The starting design is an 86-residue helical minibinder set against a DUF1330 domain-containing protein from Gammaproteobacteria.

Target sequence: MAAYAIVDVHIFDIADYLDYQQALGPLLREAGARYLARGGEFEVFAGHMQPERLIILEFPSHDRLRQFFQGDDYQALLPQQEACCRACVIGVSGLPEPTLP

Starting binder sequence: SSYEKAEQEFKKFVKENKKDFDRVVKTGDRQGMIDLLEAFLDLLEGKGFDLKTNAFAQAVIKIVRRAKEDPDVFNILADRYRRDNQ

In silico complex, binder last:
Amino acid sequence: MAAYAIVDVHIFDIADYLDYQQALGPLLREAGARYLARGGEFEVFAGHMQPERLIILEFPSHDRLRQFFQGDDYQALLPQQEACCRACVIGVSGLPEPTLP
Amino acid sequence: SSYEKAEQEFKKFVKENKKDFDRVVKTGDRQGMIDLLEAFLDLLEGKGFDLKTNAFAQAVIKIVRRAKEDPDVFNILADRYRRDNQ
């Protein structure tokens, strides 16, 4: 059952952010993650959110998502991340089947 | 500082070329964005900045180099432009 990381990134230094992404990419691939959204236009229809760059990553399971973000490889990148951007990251479990409203 | 002066020139360049930046972001024109950034570097050099030692110019050079290799660099630049010029 898939799980999703919902990420908002506020970039301070684009050149350093590109280096961080280059280091992050292989780790995400190893974790089985894939992009469902990777920046692009967004609209805020309600509330007070002020996003800059929205990312949605699909992981094979919530356990895999948790293991990635709590794992040593990702944690070792946090100083590099914090030097170039501020990221808010939440993980959410998907449904086994779509549910009607 | 020479970093701040180069950064100030970039903000002016974006403002003076707003129509071109709007167009490349709206149409997804990756090469057009690269061309604009290279034109900015030419402008900086023409104003007497030493691109080899100016940290802001070096950051832009790195971004251009990476943009030629990775299509996501355009998306990052477009996201920043939308935030700043929404």

All structures and binding outcomes here are predicted by a model, not measured.

On the binder's helix 3, K62, I63 and R66 lie along a target helix bearing I14, A15, L18 and D19. On helix 4, V73 and I76 meet the target's L18 and Y17, while D72 and D79 face its basic patch of R38 and R53. Further along, binder R80, R82 and R83 reach the target's acidic loop residues E41 and E52. Each mutant of the binder is made from, and compared with, the working design, meaning the best one so far.

## Mutant 1

Is the D72->H mutant worse at binding than the starting design?

Result: Yes, it is predicted to be worse. Binder D72 forms salt bridges with target R38 and R53. Histidine still touches R38 and hydrogen-bonds to it, but both bridges go, suggesting that the negative charge matters.

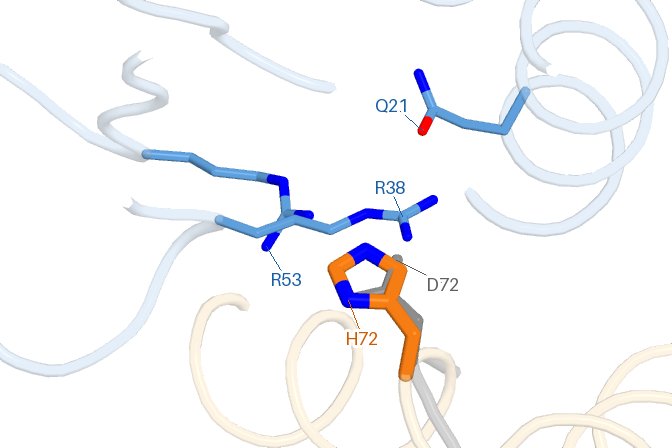
D72->H near target Q21, R38 and R53, with the old side chain gray, the new one orange and target residues blue. Here and below, any dashes link polar atoms that lie close in one sampled model; only those that persist from model to model count as bonds in the text.

## Mutant 2

Would a mutant with D72->N, N75->D, I76->L and R82->H bind less well than the working design?

Result: Yes, less well in the model. Asparagine stays against target R38 but gives up aspartate's salt bridges, while leucine keeps isoleucine's contacts with target Y17 and R53. Binder D75 and H82 find no stable partner, and R83 loses its bridge to target E52. The lost charge pairs are a plausible cause, though no mutation is isolated.

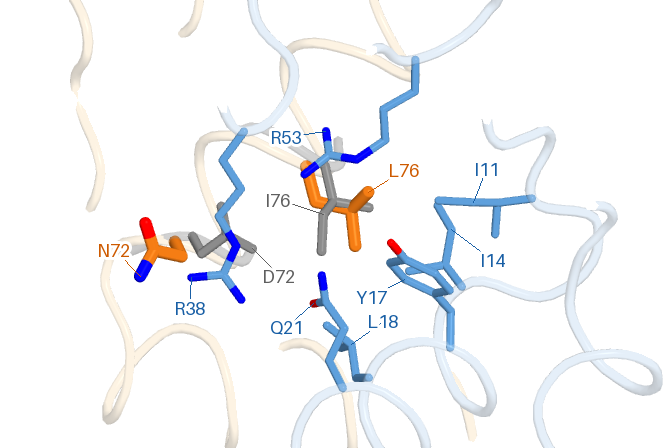
I76->L and D72->N with target Y17, L18, R38 and R53.

## Mutant 3

Is L77->K likely to improve, impair or maintain binding?

Result: It likely impairs binding severely. L77, on binder helix 4, only grazes target I14, yet the lysine mutant cannot be placed on the target with confidence. A charge may be poorly tolerated beside that nonpolar residue, or may disturb the binder's own packing.

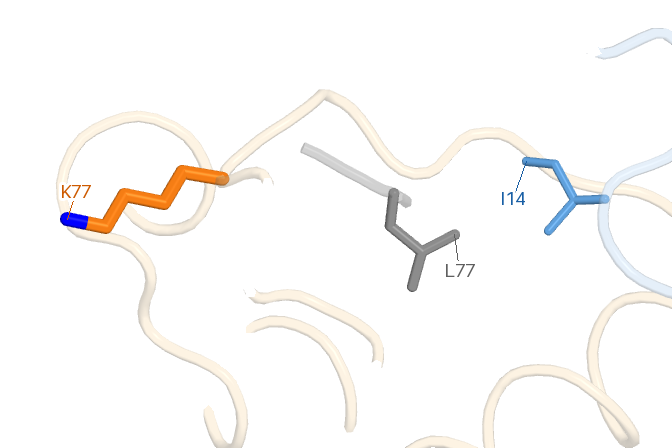
L77->K beside target I14, with the mutant overlaid on the earlier pose.

## Mutant 4

How would I63->L change the binder's engagement with the target?

Result: It greatly weakens predicted engagement. Leucine rests on target I14 and A15 as isoleucine does, and elsewhere binder D79 slips off target G39. These contacts do not explain so large a loss, though the site may need isoleucine's particular branching.

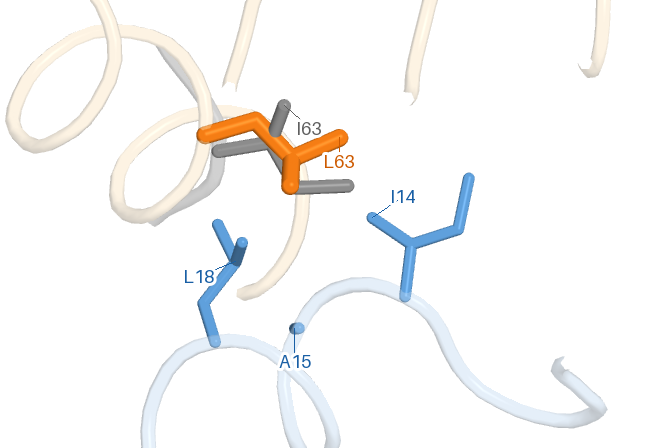
I63->L against target I14, A15 and L18.

## Mutant 5

Good or bad for binding: R82->Y?

Result: Neither, by prediction, so the mutation is not kept. Tyrosine gives up arginine's contact with target E41, and binder D79 loses its hold on target G39, G40 and R53. New packing of binder K62 against target D19 and binder I76 against target I11 may compensate.

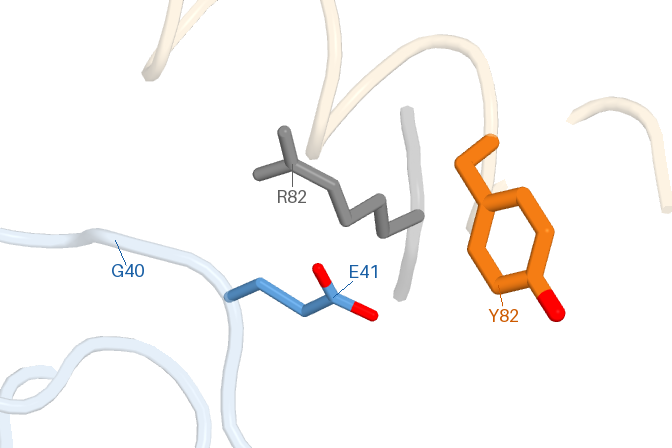
R82->Y near target G40 and E41.

## Mutant 6

Do D72->E, I76->V, L77->W and D79->N make this a weaker binder?

Result: Yes, far weaker in the model. Glutamate preserves the bridges to target R38 and R53, valine trades target R53 for L18, and tryptophan only brushes target I14. Asparagine replaces the salt bridge from binder D79 to target R53 with a hydrogen bond. Lost charge or altered packing could be responsible, but the effects cannot be separated.

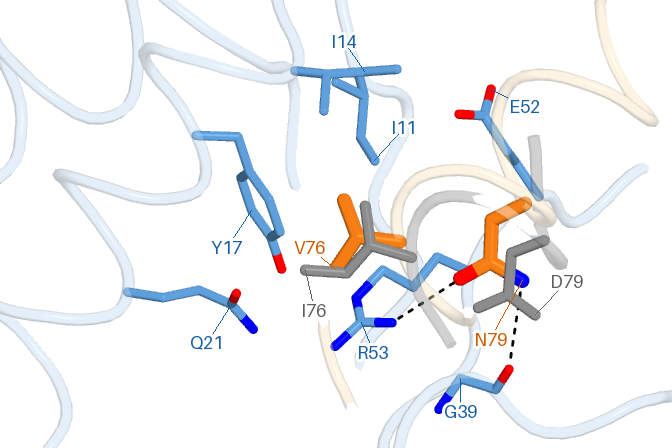
I76->V and D79->N with target Y17, G39, E52 and R53.

## Mutant 7

Is the R83->A mutant worse at binding than the working design?

Result: No, it is predicted to be better, and it becomes the working design. Alanine loses arginine's salt bridge to target E52 but still touches that residue. Binder D79 gains packing against target R53, and binder R80 against target E52. Removing a long side chain may let its neighbours settle closer.

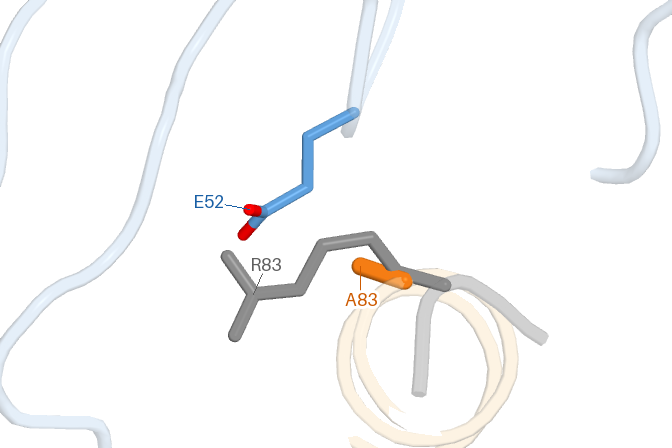
R83->A beside target E52.

## Mutant 8

Would a mutant with R66->H, D79->Y, R80->Q and A83->I bind less well?

Result: Yes, it is expected to bind less well. Histidine reduces the salt bridge with target D19 to a hydrogen bond, and tyrosine leaves target G39, G40 and R53 for E52. Glutamine keeps only target I14, and isoleucine has no lasting contact. New bridges from binder K62 and R65 to target D16 and D19 apparently fail to offset the combined losses.

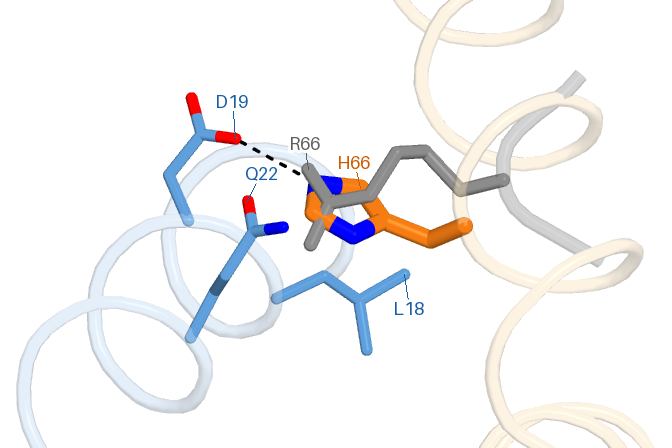
R66->H with target L18, D19 and Q22.

## Mutant 9

Are I63->T, D72->S, D79->K and R82->H together likely to improve, impair or maintain binding?

Result: They likely impair it severely, and no reliable binding position emerges. The set removes both aspartates that pair with target R38 and R53, puts a positive charge in place of one, and makes the contact with target I14 and A15 more polar. Any of these could contribute.

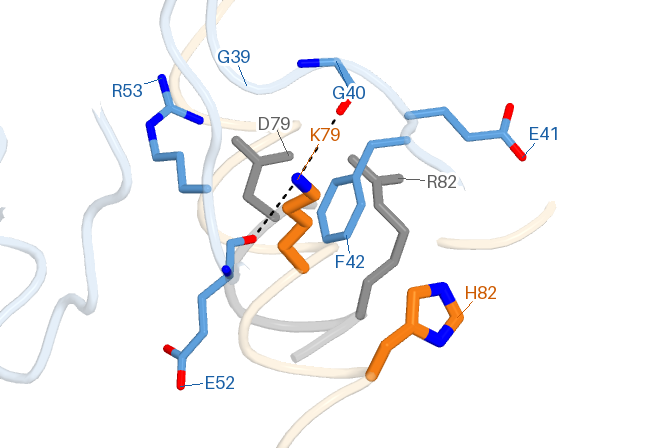
D79->K and R82->H near target G39, G40, E41 and R53.

## Mutant 10

How would K5->R, A39->S, R80->Q and Y81->H change engagement with the target?

Result: They strengthen predicted engagement, and all four join R83->A in the working design. Binder positions 5, 39 and 81, on helices 1, 2 and 4, have no persistent target contact before or after. Glutamine at 80 stays on target I14 but drops arginine's backbone hydrogen bond to target I11 and its bridge to E52. The contacts do not explain the gain, and no single mutation can take the credit.

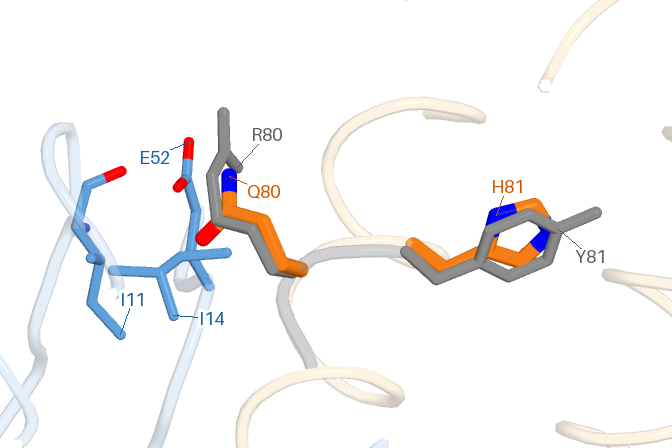
R80->Q and Y81->H with target I11, I14 and E52.

## Mutant 11

Good or bad for binding: R82->F?

Result: Very bad, by prediction. Arginine lies against target E41, whereas phenylalanine contacts target I14, perhaps reflecting a shifted fit. The similar tyrosine is tolerated in the starting design, so the cost may depend on the surrounding sequence or on the missing hydroxyl.

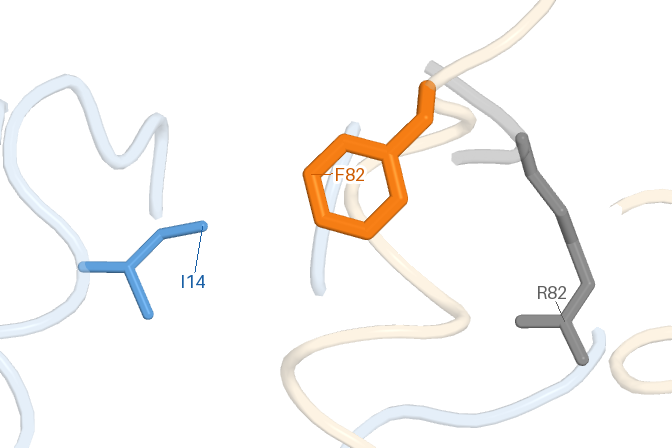
R82->F and target I14, with the old binder overlaid on the new pose.

## Mutant 12

Do K62->Y, D72->N, I76->R and R82->E make this a weaker binder?

Result: Yes, it is predicted to be far weaker, with no dependable placement. The mutations remove charges that pair with target D19, R38 and R53. They also put arginine where isoleucine meets target Y17, and an acid where arginine meets target E41. Mismatched charge is a reasonable guess for the set as a whole.

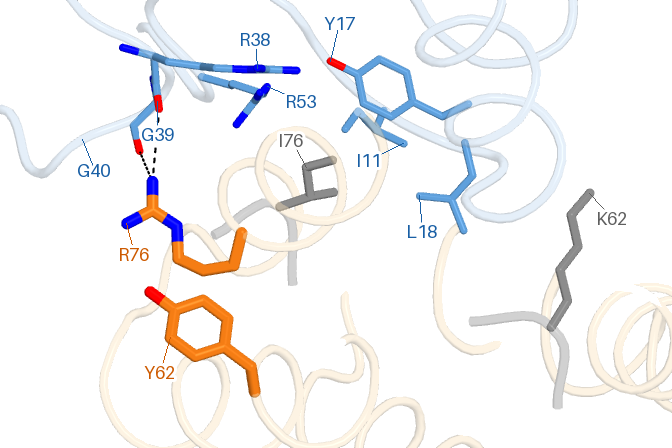
I76->R and K62->Y with target Y17, L18, R38 and R53.

## Mutant 13

Is the D79->Q mutant worse at binding than the working design?

Result: Yes, far worse in the model. Aspartate nestles against target G39, hydrogen-bonds to the G40 backbone and forms a salt bridge with R53. Glutamine makes only a hydrogen bond to the G39 backbone, and binder L77 and R82 lose their contacts. This spot seems to suit a short, negatively charged side chain.

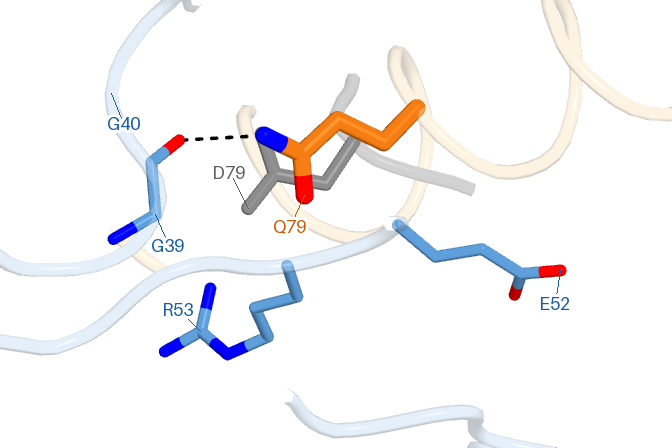
D79->Q among target G39, G40, E52 and R53.

## Mutant 14

Would a mutant with D72->N, D79->Y, Q80->E and R82->M bind less well?

Result: Yes, much less well by prediction, and its position on the target is uncertain. Both aspartates facing target R38 and R53 are gone, a charge replaces the glutamine beside target I14, and the arginine at target E41 is lost. The single mutants at binder positions 72 and 79 make the missing aspartates likely contributors.

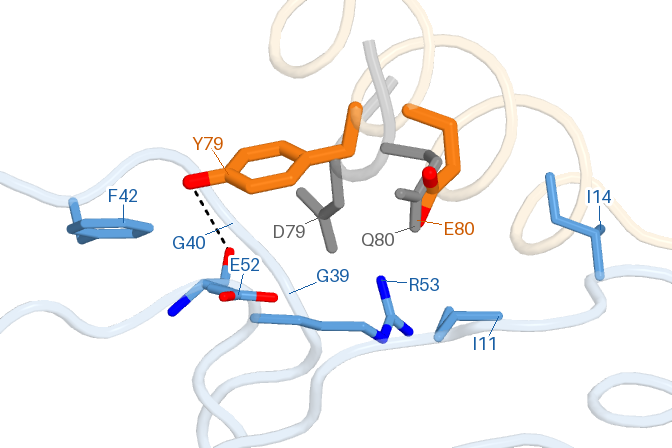
D79->Y and Q80->E near target I14, G39, G40, E52 and R53.

## Mutant 15

Is A59->G likely to improve, impair or maintain binding?

Result: It likely maintains binding, and the working design keeps alanine. Either residue at this helix 3 position only skims target A15, so the methyl group appears to add little.

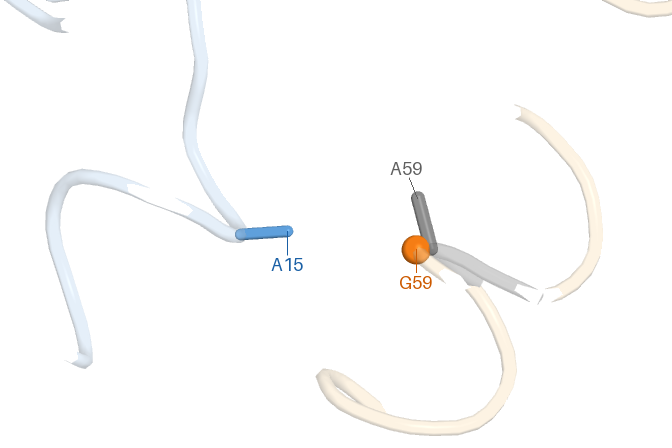
A59->G beside target A15.

## Mutant 16

How would R82->T change the binder's engagement with the target?

Result: It weakens modelled engagement. Threonine does not sustain arginine's contact with target E41, and binder D79 loses its packing against target R53. Since tyrosine gives up E41 without cost in the starting design, threonine's poorer fit in a helix may also play a part.

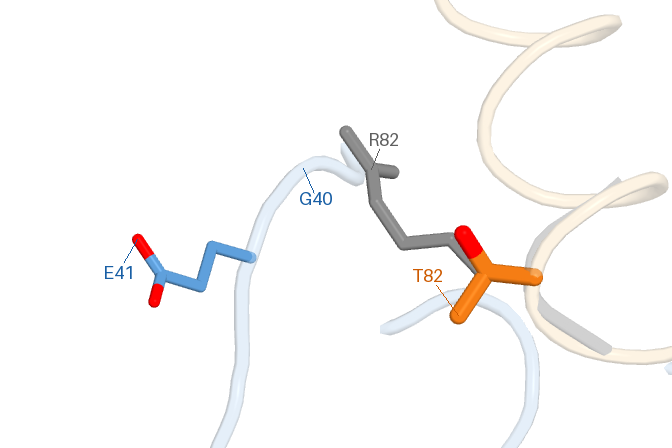
R82->T near target G40 and E41.

## Mutant 17

Good or bad for binding: I63->E?

Result: Very bad in the model, which finds no convincing arrangement of the complex. Isoleucine covers the nonpolar target residues I14 and A15, where a carboxylate would probably be costly to bury. Leucine also fares badly here, so shape seems to matter as well as hydrophobicity.

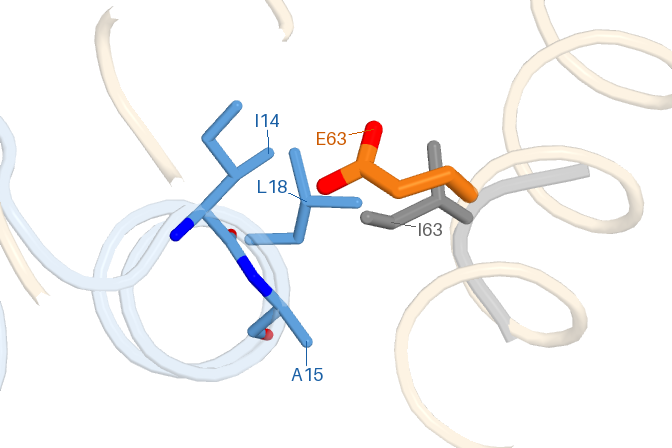
I63->E with target I14, A15 and L18, the mutant overlaid on the earlier pose.

## Mutant 18

Does N75->Q make this a weaker binder?

Result: No, predicted binding is about unchanged, and the mutation is not kept. Asparagine, on helix 4, hardly reaches target R53. The longer glutamine lies against target G39 and G40 and hydrogen-bonds to the G40 backbone, but these added contacts bring no clear benefit.

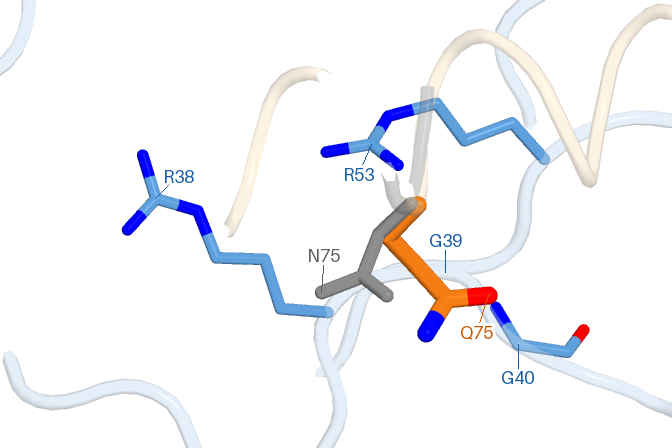
N75->Q near target R38, G39, G40 and R53.

## What does this target want from a binder?

The best design overall is mutant 10, which carries K5->R, A39->S, R80->Q, Y81->H and R83->A and is predicted to bind far better than the starting design.

Final binder sequence: SSYERAEQEFKKFVKENKKDFDRVVKTGDRQGMIDLLESFLDLLEGKGFDLKTNAFAQAVIKIVRRAKEDPDVFNILADQHRADNQ

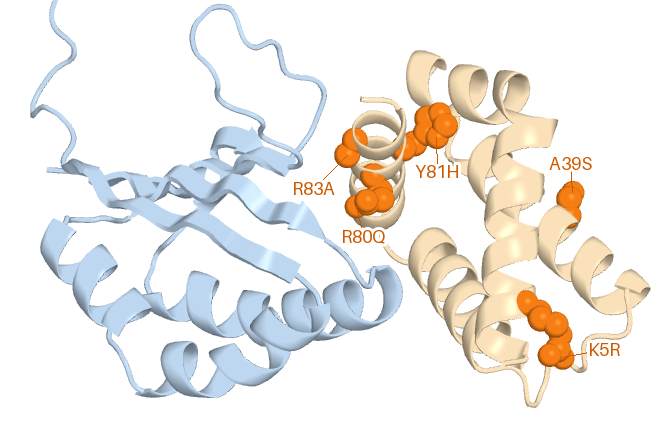
The final complex, with the target pale blue, the binder pale orange and side chains that differ from the start as orange spheres.

The predictions favor close nonpolar packing against the target helix. In the confidently modelled final interface, binder I63 covers target I14 and A15, while binder V73, I76 and L77 meet target L18, Y17 and I14, respectively. Binder K62 and R66 add salt bridges to target D19. Of these positions, only 63 and 77 are tested alone, and they favor the original isoleucine and leucine.

The predictions also favor aspartates at binder positions 72 and 79, opposite the target's R38 and R53, with D79 also bonding to the target's G40 backbone. Near the end of helix 4, alanine is preferred to arginine at 83, and nothing tried improves on arginine at 82. Glutamine at 80 rests on target I14, though its benefit is seen only as part of a group.

The changes to avoid, on these predictions, are neutralizing either aspartate, putting charge at binder positions 63 or 77, swapping I63 even for leucine, and placing phenylalanine or threonine at 82 in the final design. Extra polar contacts are not favored for their own sake: a new hydrogen bond at 75 changes little, while giving up the salt bridge at 83 accompanies better predicted binding.